Researcher: The target is a DUF424 domain-containing protein from an unclassified Candidatus Micrarchaeota organism. Its site combines strands with neighbouring loop and helix residues, and the binder is a nanobody.

Target: MYAKLHEKDYKGFKRRVVAVCDAKLLGKIFESNGHVLDLKAYRSFYEGERVTVTRLGEMLEGIENVNLIGEKSIEAASKHIKVSLEKARIIGGVPHLQYYKL

Starting binder: QVQLQESGGGLVQPGGSLRLSCAASGSISSLDRLGWYRQPPGKQREWVATITRGGIIKYADSVKGRFAISRDNAKNTVYLQMNDLKPEDTAVYYCNAKKLPIISWGQGTQVTVSS

Backbone model:
């Protein structure tokens, strides 16, 4: 799977997002019921470093916002943060989950 | 994923006005972008207007100064005020929402500008 850290200053605060995606899904477009999951247009948002489950856990430390695409990515993240595949939204057979730590 | 439903389309004379509404099935405050597209008869769908979560608004050159996009987060609704309408504004108007990486489309509402 791929993971990428994004960091942005917003009004004096750093906002960080880790984007995680199954490698086989990058560059593809999935569609169902008026919704489009566009991993071709958004490839660069997810395509960072290739990571193991352990490395993903290190990247997720202190992260409040995680964007997850695919079954393998959600399963790997579930070992480190409170997410589950059952709560994912499905578009064109692909699970997607947005995690916010409160 | 948000469901979107447009309304407010109809038949209007040139120079007239219409206000389109787009009702969302859930909160719009967390969406990255909201916008309007249109598909004229026999043509490809084209971008009209966008409003970002941070309040940045952009318009296509063909509608700038005549159309105004706005939103009401409490009502989960996006609006397109269309003034000084012209025959070339005739199209099906689609509401669009984006929450990276998901793009959501409404079913469309017909706007016809004819004398």
């Amino acid at each position: 799977m791929y993971a990428k850290l994004h960091e942005k200053d917003y009004k004096g605060f750093k906002r960080r997002v880790v984007a995680v995606c199954d490698a086989k899904l990058l560059g593809k477009i999935f569609e169902s019921n008026g919704h489009v999951l566009d991993l071709k247009a958004y490839r660069s948002f997810y395509e960072g470093e290739r990571v193991t489950v352990t490395r993903l856990g290190e990247m997720l430390e202190g992260i409040e916002n995680v964007n997850l695409i695919g079954e393998k990515s959600i399963e790997a993240a579930s070992k480190h943060i409170k997410v589950s595949l059952e709560k994912a939204r499905i578009i064109g057979g692909v699970p997607h989950l947005q995690y916010y730590k409160l | 994923q948000v469901q979107l439903q447009e309304s407010g389309g109809g038949l209007v004379q040139p120079g007239g006005s219409l206000r389109l509404s787009c009702a969302a099935s859930g909160s719009i405050s967390s969406l990255d972008r909201l916008g309007w597209y249109r598909q004229p008869p026999g043509k490809q769908r084209e971008w009209v207007a966008t409003i970002t979560r941070g309040g940045i608004i952009k318009y296509a050159d063909s509608v700038k100064g005549r159309f105004a996009i706005s939103r009401d987060n409490a009502k989960n609704t996006v609006y397109l005020q269309m003034n000084d309408l012209k025959p070339e504004d005739t199209a099906v108007y689609y509401c669009n929402a984006k929450k990276l990486p998901i793009i959501s489309w409404g079913q469309g509402t017909q706007v016809t500008v004819s004398s």

Modeller: Every structure and binding effect here is computed, not measured. Numbering runs sequentially along each chain, without an antibody scheme. The binder's CDR3 and adjoining framework form backbone hydrogen bonds with target G34, V36 and D38. Each variant is made from, and compared with, the incumbent, the best design so far.

Researcher: Binder L100 touches target Y42 and F45, P101 nestles against L37, Y42, Y46 and H96, and I103 pairs backbones with V36. Do L100->Y, P101->Y and I103->F together tighten or loosen the complex?

Modeller: They greatly loosen the modelled complex. No reliable pose emerges, and no single edit can be blamed.

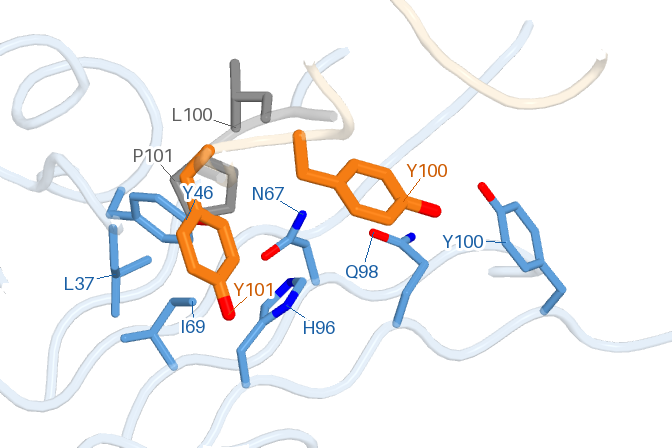
P101->Y and L100->Y are overlaid on the earlier pose near target L37, Y46 and H96, with old side chains gray, new ones orange and target residues blue. Here and below, any dashes link polar atoms that lie close in one sampled model; the text goes by what most predictions agree on, which may be fewer bonds.

Researcher: P101 also pairs backbones with target D38. Does P101->F alone impair binding?

Modeller: Yes, predicted binding is severely impaired. The binder's placement becomes uncertain; perhaps phenylalanine overfills the space proline occupies.

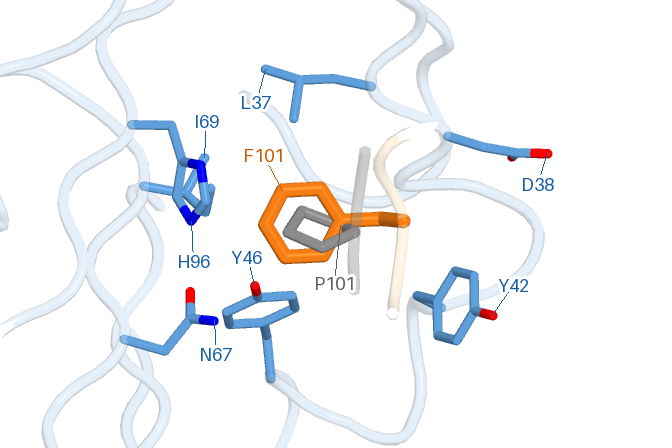
P101->F is shown with target L37, Y42 and Y46.

Researcher: Binder K99 has no stable contact, L100 touches target Y42 and F45, and I103 bonds to V36. Does binding survive K99->M, L100->Y and I103->Y intact?

Modeller: No, it is predicted to weaken. Binder Y103 keeps the backbone bond and adds packing against target V36, and I102 gains L37, but the tyrosine at 100 loses F45. That loss may outweigh the additions, though the edits are not separated.

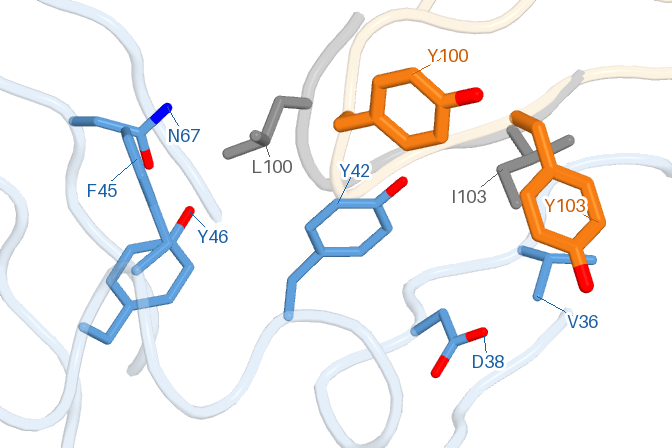
I103->Y and L100->Y appear with target V36, Y42 and F45.

Researcher: P101->I replaces the ring lying against target Y42 and Y46. Does this variant bind more tightly than the incumbent?

Modeller: No, computed binding is far weaker, with no dependable pose. Hydrophobicity alone seems insufficient, and a branched side chain may fit poorly.

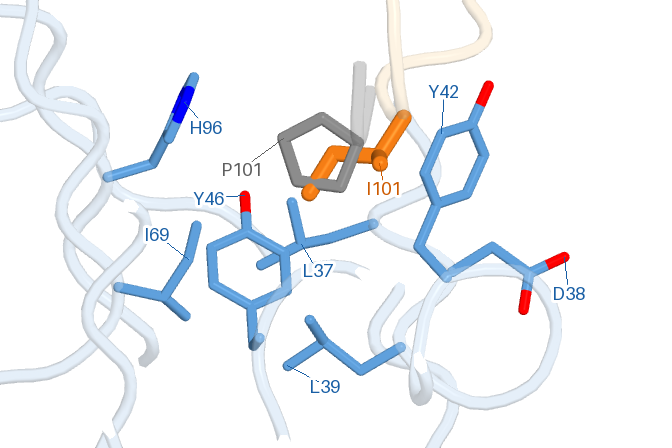
P101->I is shown among target L37, Y42 and Y46.

Researcher: Binder I102 rests against target I91 and H96. Is I102->S a gain, a loss or neutral?

Modeller: A large predicted loss. The binder finds no settled position, plausibly because small, polar serine cannot cover that patch.

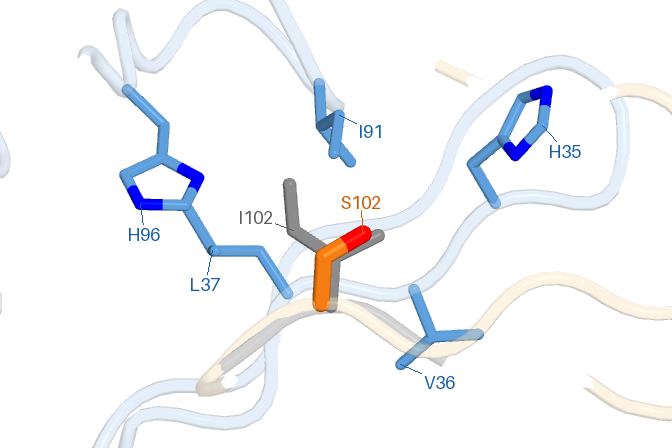
I102->S appears beside target I91 and H96.

Researcher: How does P101->Y alone, replacing the proline against target L37 and Y46, change affinity?

Modeller: It is expected to lower it sharply. No convincing arrangement emerges, again suggesting too little room for an aromatic ring.

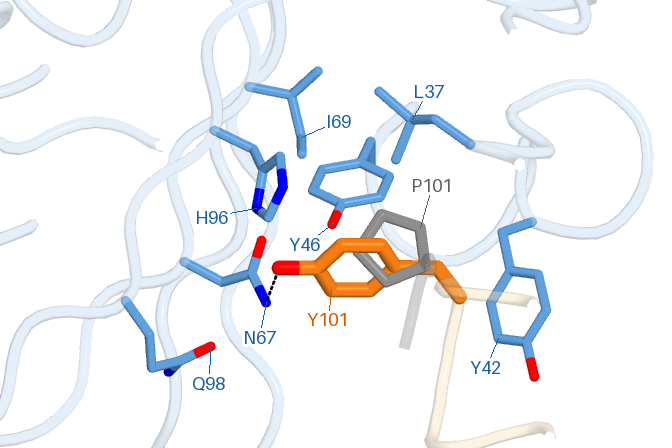
P101->Y is shown with target L37, Y46 and H96.

Researcher: Binder P101 and I102 both touch target H96. Do P101->M and I102->H tighten or loosen the complex?

Modeller: They loosen it greatly in the model, leaving its geometry unresolved. Extra length at 101 or added polarity at 102 could be responsible.

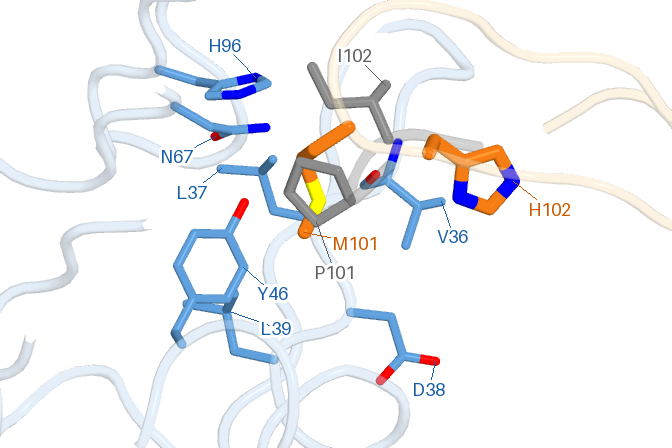
P101->M and I102->H appear near target L37, Y46 and H96.

Researcher: L100->I, P101->M and I103->L change residues contacting target F45, Y46 and V36, respectively. Do they impair binding?

Modeller: Yes, severely, according to the prediction. There is no trustworthy pose, although all three remain hydrophobic. I suspect methionine's size, but it is not isolated.

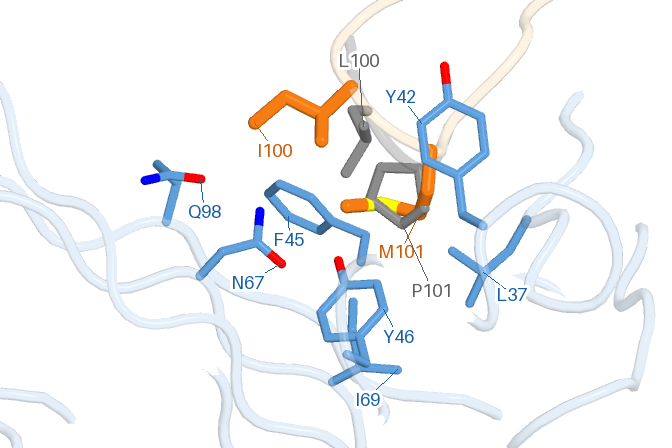
P101->M and L100->I are shown with target Y42, F45 and Y46.

Researcher: Binder S104 hydrogen-bonds to target H35. Does binding survive S104->P intact?

Modeller: No, predicted binding weakens drastically, and placement is uncertain. Proline has neither a hydroxyl nor a backbone NH, so it probably forfeits that bond and may distort the paired strand.

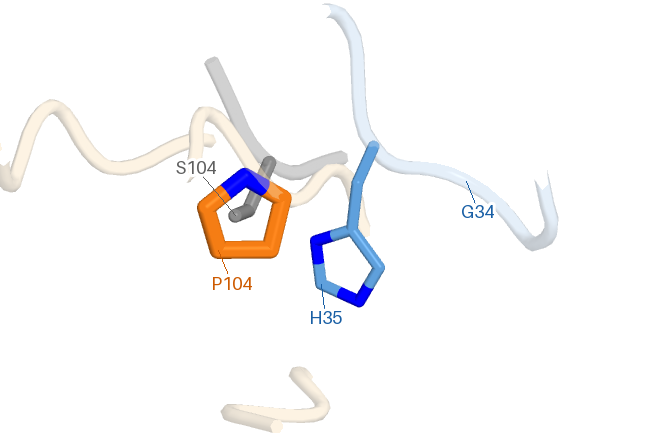
S104->P is overlaid on the earlier pose beside target G34 and H35.

Researcher: L100->I alone reshapes the side chain against target Y42 and F45. Does it bind more tightly than the incumbent, still the starting design?

Modeller: Yes, modelled binding is tighter, making this the incumbent. I100 keeps both aromatic contacts, and its backbone gains a hydrogen bond to target N67. Branching nearer the backbone may position the loop better.

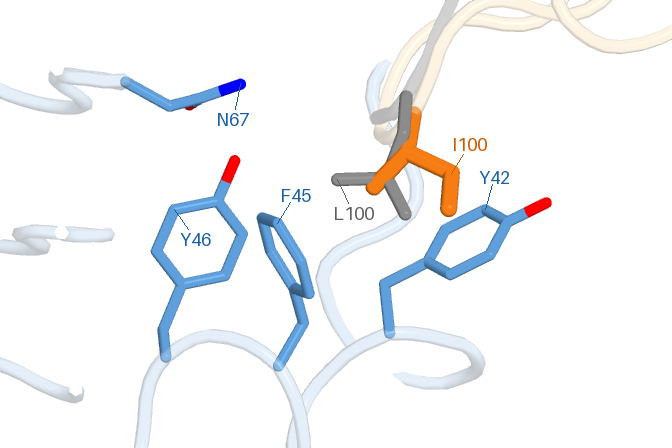
L100->I appears with target Y42, F45 and N67.

Researcher: Binder S30 and L34 in CDR1 lack stable contacts, while I103 pairs with target V36. Are S30->H, L34->N and I103->T together a gain, a loss or neutral?

Modeller: A predicted gain, and all three carry forward. T103 keeps the backbone bond, and neither CDR1 residue gains a lasting contact, so the contacts do not explain it.

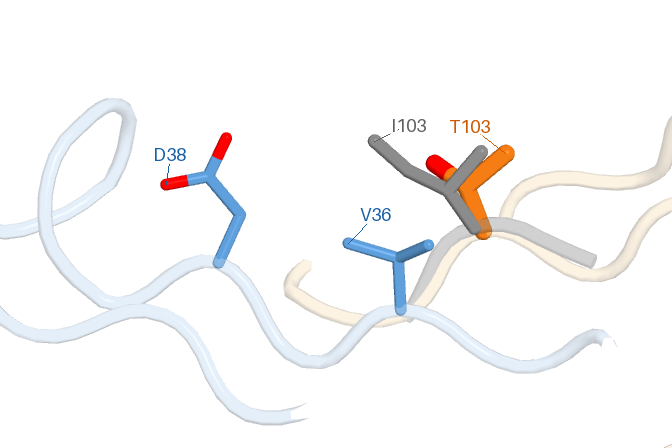
I103->T is shown beside target V36 and D38.

Researcher: Binder I100 touches target Y42 and F45, while P101 now touches L37, L39, Y42 and Y46. How do I100->W and P101->S change affinity?

Modeller: They are predicted to raise it, and both join the incumbent. W100 lies against target V17, F45, N67 and Q98, its backbone bonding to Y42. S101 keeps the D38 backbone bond and both tyrosine contacts, adding a hydrogen bond to Y46. Binder Q1 also gains packing on target H96, and binder K98 on Y42. Small serine may let the loop seat the broad tryptophan, though neither edit earns credit alone.

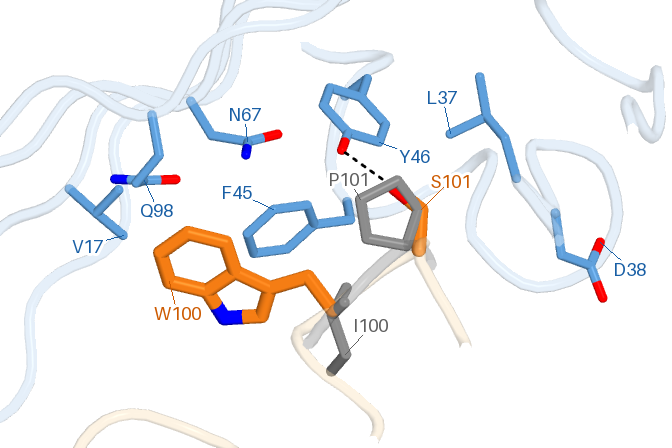
P101->S and I100->W appear among target V17, F45, Y46 and Q98.

Researcher: Do W100->I and S101->H, replacing the ring against target V17 and the serine bonded to Y46, tighten or loosen the complex?

Modeller: The computed complex is much looser, without a credible pose. Isoleucine was acceptable at 100 earlier, which points to histidine's bulk at 101.

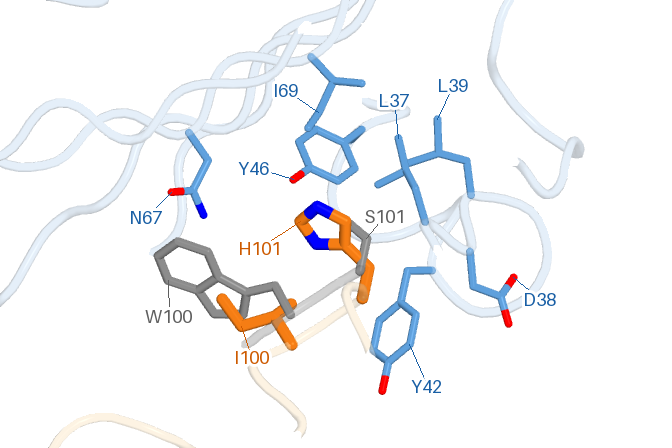
S101->H and W100->I are shown with target Y42, Y46 and N67.

Researcher: Binder K99 only grazes the target's Y100, and S101 bonds to target D38 and Y46. Do K99->A and S101->P impair binding?

Modeller: Yes, predicted binding suffers greatly. A99 has no stable contact, and P101 keeps the D38 bond but cannot donate one to Y46. Binder W100 gains packing on target Y42, while Q1 loses I91 and H96. Proline may be too rigid beside tryptophan, although losing lysine could also matter.

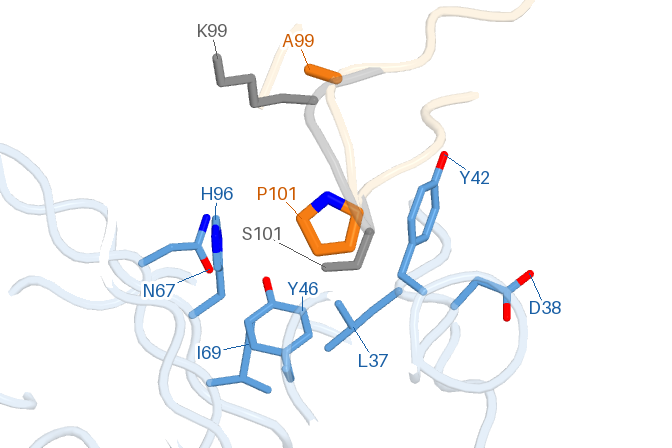
S101->P and K99->A appear with target D38, Y46 and H96.

Researcher: Binder T103 pairs backbones with target V36. Does binding survive T103->V intact?

Modeller: No, it weakens in the model. The backbone bond persists, so contacts offer no explanation. Valine is similar in shape, suggesting that threonine's hydroxyl helps, perhaps by facing water.

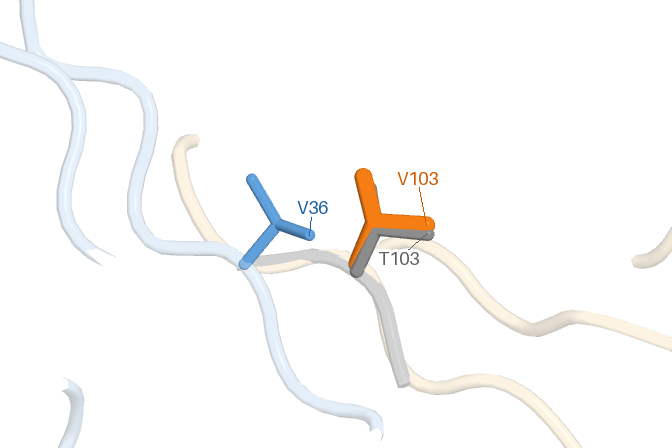
T103->V is shown beside target V36.

Researcher: Binder G54 in CDR2 has no stable contact, K99 grazes target Y100, and S101 bonds to target Y46. With G54->E, K99->A and S101->P, is binding tighter than the incumbent's?

Modeller: No, it is predicted to be far weaker. E54 and A99 make no lasting contacts. Binder W100 gains packing on target Y42 but loses its bond there and its V17 contact, and binder K98 leaves Y42. The repeated K99->A and S101->P pair probably unsettles the loop.

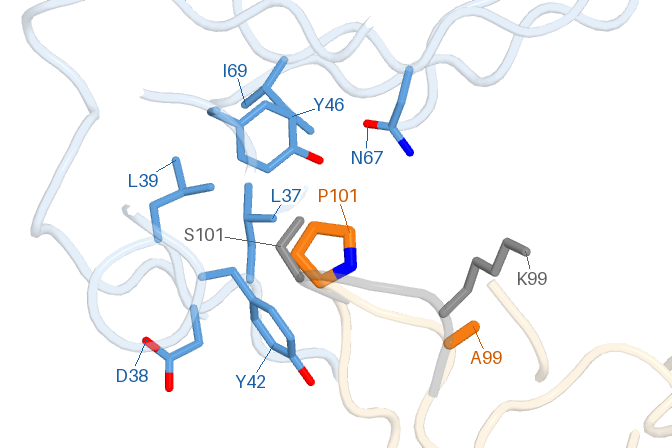
S101->P and K99->A appear near target L37, Y42 and Y46.

Researcher: Which design is best overall?

Modeller: The one carrying S30->H, L34->N, L100->W, P101->S and I103->T. Its predicted binding is far better than the starting design's, with a confidently modelled interface.

Final binder: QVQLQESGGGLVQPGGSLRLSCAASGSISHLDRNGWYRQPPGKQREWVATITRGGIIKYADSVKGRFAISRDNAKNTVYLQMNDLKPEDTAVYYCNAKKWSITSWGQGTQVTVSS

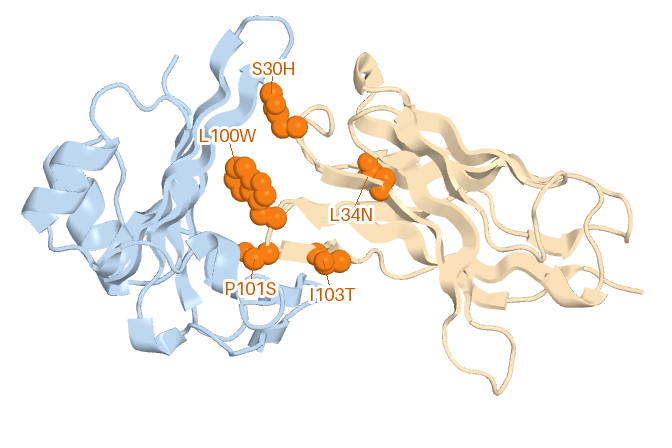
The whole final complex shows the target in pale blue, the binder in pale orange and the changed side chains as orange spheres.

Researcher: What does this target want from a binder?

Modeller: The predictions favor backbone pairing from binder 101, 103 and 105 to target D38, V36 and G34. They favor tryptophan at 100, reaching target V17 and F45, together with a small serine at 101 that bonds to Y46. Position 102 suits hydrophobic isoleucine against target L37, I91 and H96, 103 prefers threonine to valine, and 104 suits serine bonding to H35. Binder Q1 and Q3 add framework contacts around target H35, though neither is varied.

The predictions disfavor bulky residues at 101, serine at 102, proline at 104, and alanine at 99 combined with proline at 101 around the tryptophan. Positions 100 and 101 appear best chosen as a pair.